The target was a bacterial DUF4143 domain-containing protein, possibly just one domain of it: MRSENHPVQEMLMRRGFEVLLSNPAQYLLFPPGLDSAFEDELYLMLRKYSFRIFAREVIKRRKSFRAEDLLKYSTLEWVEKYLSFLFGLGVIEKTEEGAYRLKSEAVFSFGDTLEWFVARVFEREFASPALWGVRLSGVSSGGDYDVVAAVEGRLVYVEVKSSPPKNIEEQDIAAFLSRVYALKPSLAIFLEDTRLRMKDKIIPIFESMLQGRDIKRVQGETFSVGERIFVTNSAPGLTANLSLCVKEHLAPVDFWD

The starting design was a 63-residue minibinder: MKIKTKDGIVEYNQKEKFKMYLQYRKDWGSDDDKDDIISSFKEWIFVIYFLEDGVEVEIDENF

The site on the target combined aromatic and aliphatic side chains (Tyr49, Ile53, Tyr73, Trp78, Pro164, Pro165, Leu196) with polar ones (Ser50, Thr75, Thr194) and several charges (Lys48, Lys72, Arg195, Arg197, Asp200). The binder met it mainly with two helices and their adjoining loops. All structures and outcomes here were computed, and none was tested experimentally. Each mutant was compared with the baseline, meaning the best design up to that point.

The first mutation was Phe50→Glu, in the loop after the binder's second helix, where the phenyl ring had rested against the target's Trp78. Predicted affinity came out far higher than the starting design's, and this became the baseline. The glutamate kept the Trp78 contact while adding a salt bridge to target Lys48 and a hydrogen bond to target Ser50. Some neighboring contacts rearranged, but the likely gain was in giving these polar groups a partner.

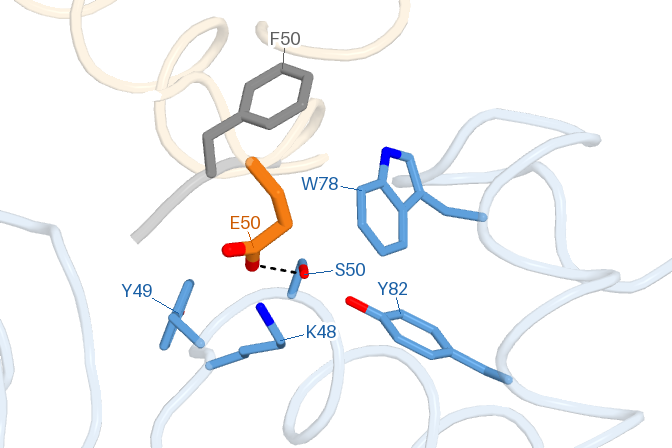
Phe50→Glu near target Lys48, Ser50 and Trp78, with the old side chain in gray, the new one in orange and target residues in blue. Dashes in these pictures mark polar contacts in a single prediction; the text counts only contacts that most of the models share.

Next came Tyr49→Phe in the binder's second helix, where the tyrosine touched target Thr75 and its backbone hydrogen-bonded to target Trp78. In summary, the prediction was an improvement, and the mutation was kept. Phenylalanine made the same contacts, so the hydroxyl looked dispensable, though the contacts did not explain why removing it helped.

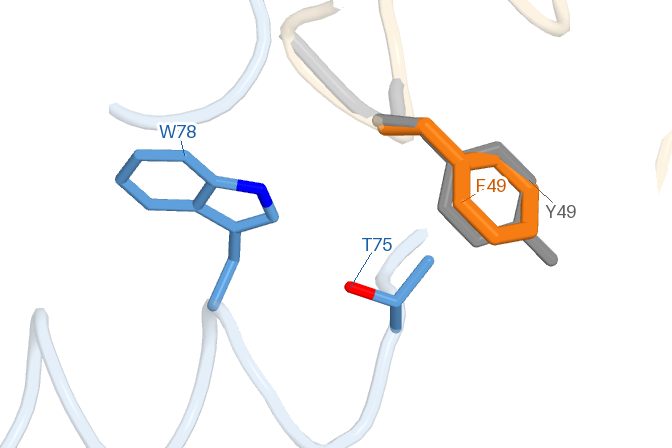
Binder Tyr49→Phe beside target Thr75 and Trp78.

Glu50→Lys reversed the charge of the binder residue that engaged target Lys48, Ser50 and Trp78. Modelled affinity diminished sharply versus the baseline. The lysine still lay against all three, but the salt bridge and hydrogen bond were gone, and its positive charge was probably repelled by Lys48.

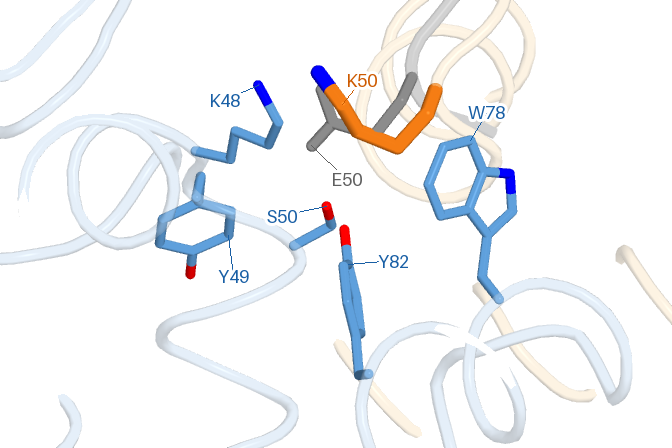
Glu50→Lys with target Lys48, Ser50 and Trp78.

Ile48→Phe enlarged a second-helix residue that had leaned on target Thr75. Taken alone, this mutant was expected to bind less tightly than the baseline. The ring lay against target Tyr49, Ile53 and Tyr73 instead. Those were reasonable partners for it, so the contacts offered no clear reason for the loss.

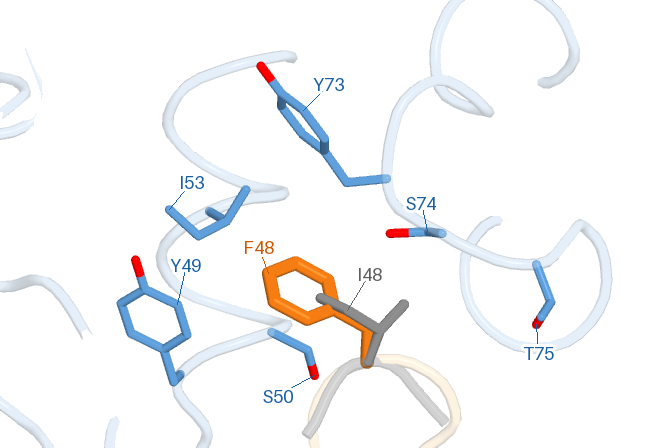
Ile48→Phe among target Tyr49, Ile53, Tyr73 and Thr75.

Glu50→Asp took one methylene out of the side chain that reached target Lys48 and Ser50. With aspartate installed, the design was predicted to be a far inferior binder. It retained the Lys48 salt bridge and contact with target Trp78 but lost Ser50, suggesting that charge could not make up for insufficient reach.

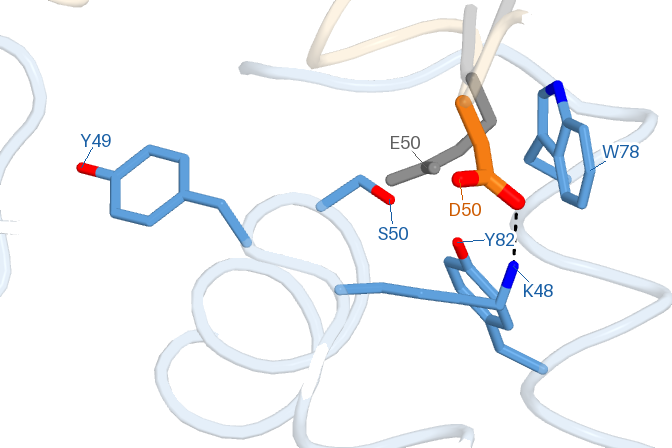
Glu50→Asp with target Lys48, Ser50 and Trp78.

Asp32→Asn neutralized a residue in the loop between the binder's helices that only grazed target Asp200. So modified, the binder was computed to bind about as before, and the baseline stayed. Asparagine was just as peripheral, which probably explained the indifference.

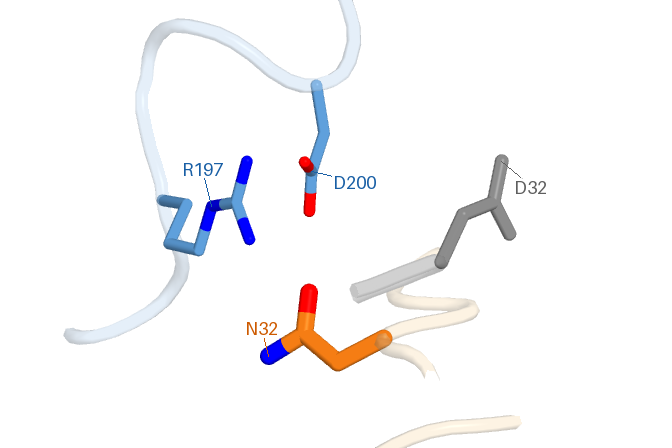
Asp32→Asn near target Arg197 and Asp200.

Ser30→Gly, Asp31→Thr and Val47→Glu came together. The two loop residues had skimmed target Asp200, while the valine, in the second helix, sat against target Tyr49. Predicted affinity was higher than the baseline's, and all three were carried forward. Glu47 formed a salt bridge with target Arg195, which binder Glu43 gave up, and hydrogen-bonded to the backbone of target Tyr49 and Ser50. Thr31 settled against Asp200, and Gly30 brushed target Leu196. Anchoring a carboxylate on the backbone and removing an acid near Asp200 could both have helped, but neither effect was isolated.

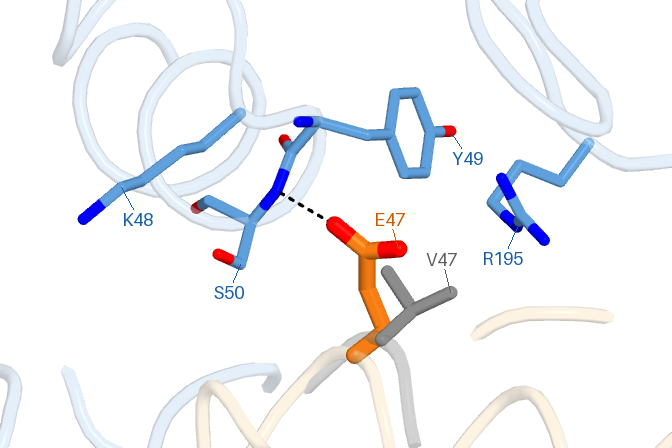
Val47→Glu with target Tyr49, Ser50 and Arg195.

Another mutant combined Tyr24→Asn, Lys26→Ala and Asp33→Glu. In the first helix, Tyr24 had nestled among target Tyr49, Tyr73 and Leu196, hydrogen-bonding to Tyr49, Thr194 and the Arg195 backbone. Lys26 had grazed target Lys166, and loop residue Asp33 had paired with target Arg197. The computed result was a large setback. The binder shifted, Asn24 scarcely reached Arg197, and the other two held no lasting contact. Losing the tyrosine was a plausible cause, although the mutations could not be separated.

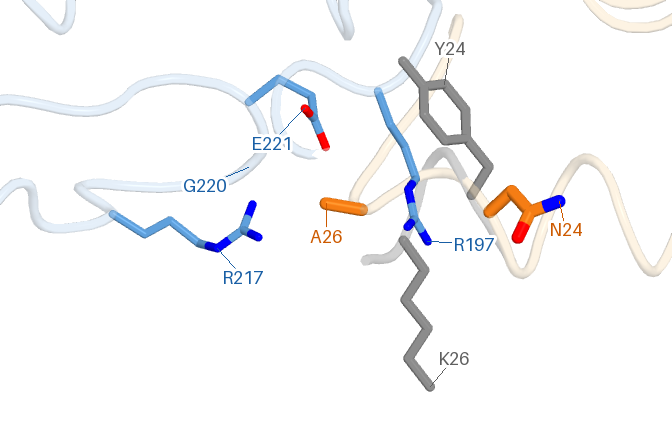
Tyr24→Asn and Lys26→Ala near target Arg197, Arg217, Gly220 and Glu221, with the old binder laid onto the new pose.

Tyr24→Ile, Asp27→Trp and Phe49→Leu replaced that same tyrosine, the phenylalanine beside target Thr75, and a first-helix aspartate that formed a salt bridge with target Lys72 and a hydrogen bond with target Tyr73. Modelled affinity diminished versus the baseline. The binder docked differently, with Ile24 against target Arg197, Trp27 against target Arg217 and Gly220, and Leu49 lacking a stable partner. Presumably the nonpolar replacements could not sustain the original polar network.

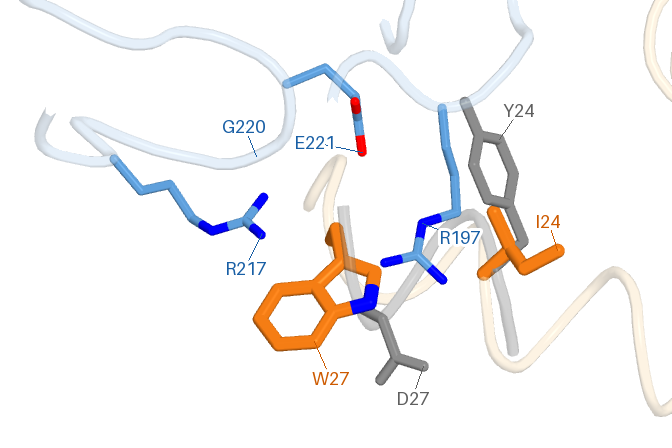
Asp27→Trp and Tyr24→Ile near target Arg197, Arg217 and Gly220, with the old binder laid onto the new pose.

Arg25→Tyr, Gly29→Leu and Asp36→Gly spanned both helices and their connecting loop. Arg25 had contacted target Leu196, Gly29 had lightly touched target Lys166 and Leu196, and Asp36 had formed a salt bridge with target Arg197. This mutant was expected to bind far less tightly than the baseline. It could not be placed reliably on the target, leaving no contacts to interpret. In general, replacing a loop glycine or putting glycine into a helix can destabilize a fold.

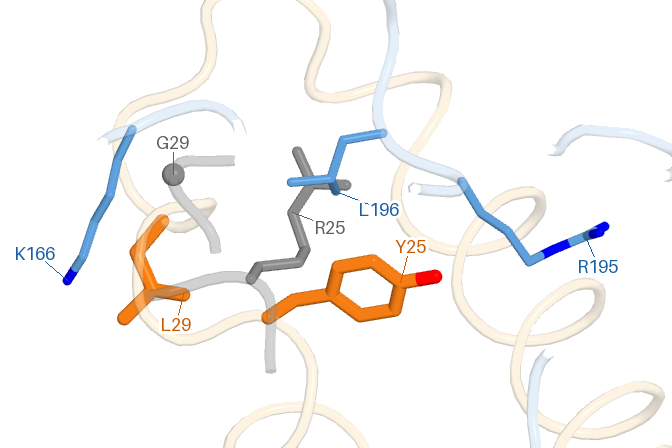
Arg25→Tyr and Gly29→Leu near target Lys166, Arg195 and Leu196, with the mutant laid onto the earlier design's pose.

Glu50→Gln swapped acid for amide at equal length. In this baseline, the glutamate paired with target Lys48, touched Trp78 and hydrogen-bonded to Ser50 and Tyr82. With glutamine installed, the design was predicted to be a superior binder and became the baseline. Gln50 hydrogen-bonded to target Lys48 and Ser50 and stayed against Trp78. Reach and hydrogen bonding apparently mattered more than a salt bridge, consistent with the aspartate result, though the contacts did not fully explain the edge over glutamate.

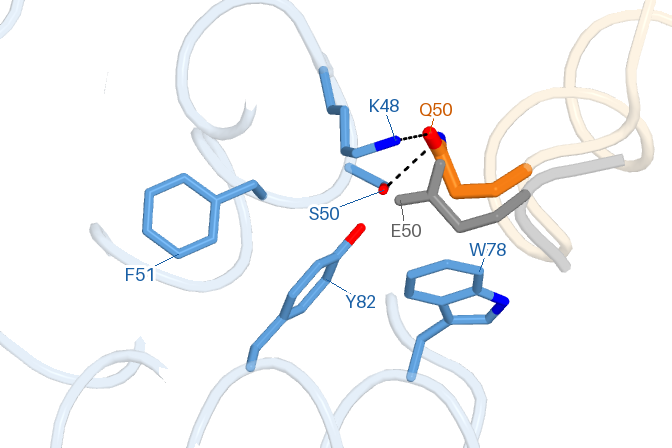
Glu50→Gln with target Lys48, Ser50, Trp78 and Tyr82.

Lys17→Leu and Gln23→Lys, both in the first helix, were combined with Gln50→Glu. Lys17 had skimmed target Thr75, Gln23 had lain against target Lys72, and Gln50 had bonded to target Lys48 and Ser50. So modified, the binder was computed to bind less readily. Leu17 remained marginal, Lys23 stayed beside the likewise positive Lys72, and Glu50 regained its salt bridge but lacked the Ser50 bond. That fitted the earlier preference for glutamine, though the other mutations may have contributed.

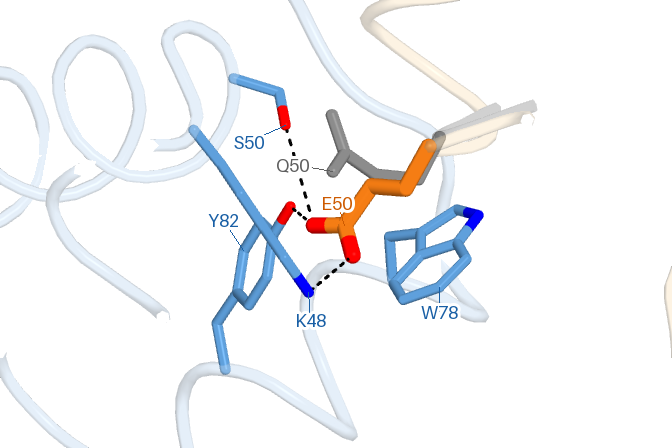
Gln50→Glu with target Lys48, Ser50, Trp78 and Tyr82.

Met20→Leu altered a first-helix residue that rested on target Tyr73. Predicted affinity was lower than the baseline's. Leucine met target Lys72 instead, binder Ile48 moved from target Thr75 to Ser74, and binder Glu47 lost its salt bridge. The branched side chain may have fitted less well than flexible methionine.

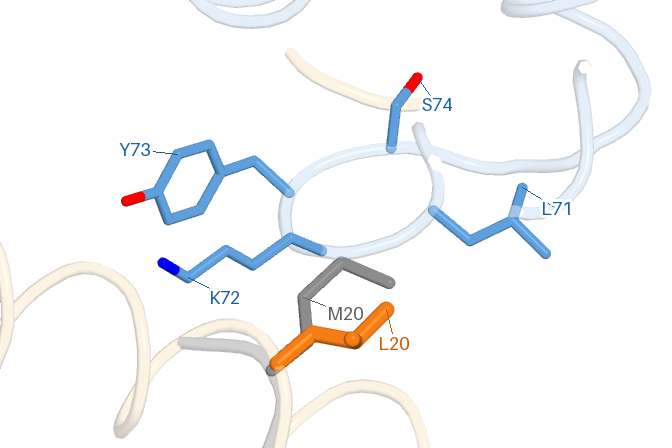
Met20→Leu beside target Lys72, Tyr73 and Ser74.

Glu47→Phe replaced the carboxylate that linked target Arg195 with the backbone of target Tyr49 and Ser50. The prediction amounted to a large setback. The ring merely leaned on Arg195, and binder Tyr24 lost its hydrogen bonds to target Thr194 and the Arg195 backbone. This single mutation supported the idea that position 47 needed a polar anchor.

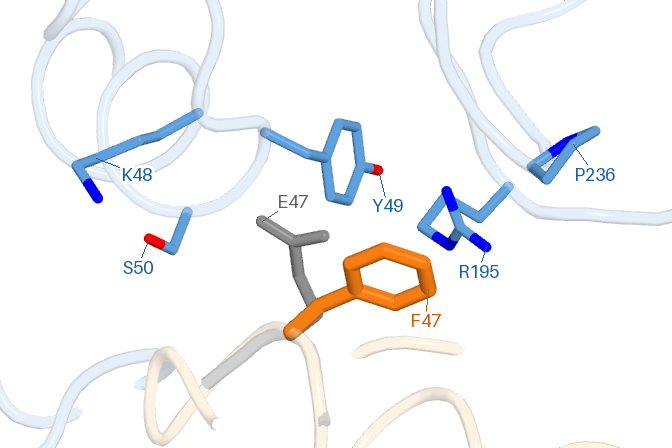
Glu47→Phe with target Tyr49, Ser50 and Arg195.

Trp28→Asp changed the end of the first helix, where the indole lay among target Ile53, Arg56, Pro164, Pro165 and Thr194. Modelled affinity fell far below the baseline's. Aspartate kept only the Pro164 contact and a backbone-to-backbone hydrogen bond with target Lys166. It was probably too small and too polar for this pocket.

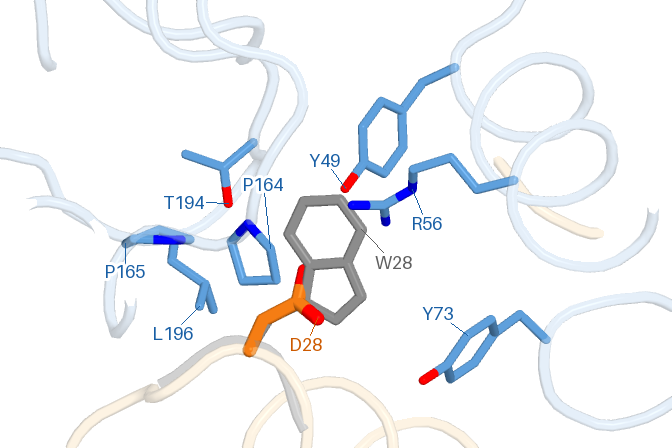
Trp28→Asp among target Arg56, Pro164, Pro165 and Thr194.

The best design overall, predicted to bind far better than the start, carried Ser30→Gly, Asp31→Thr, Val47→Glu, Tyr49→Phe and Phe50→Gln: MKIKTKDGIVEYNQKEKFKMYLQYRKDWGGTDDKDDIISSFKEWIFEIFQLEDGVEVEIDENF

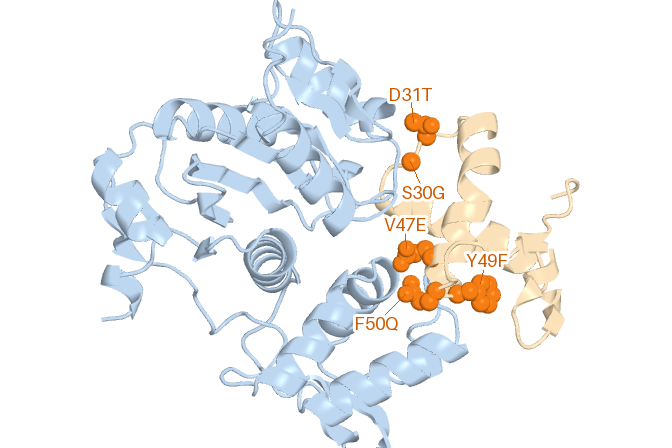
The final complex, with the target in pale blue, the binder in pale orange and side chains that differ from the start as orange spheres.

On the binder's first helix, the predictions favored a large aromatic at Trp28, a hydrogen-bonding ring at Tyr24, flexible Met20 and acidic Asp27, although positions 24 and 27 were only changed in combinations. Around the second helix, they favored Glu47 facing the target's backbone and Arg195, isoleucine at 48, phenylalanine at 49, and a polar residue at 50 able to hydrogen-bond to target Ser50, preferably glutamine. Binder Asp33 and Asp36 complemented target Arg197. The predictions disfavored lysine, aspartate or phenylalanine at 50, phenylalanine at 47 or 48, leucine at 20 and a small acid at 28.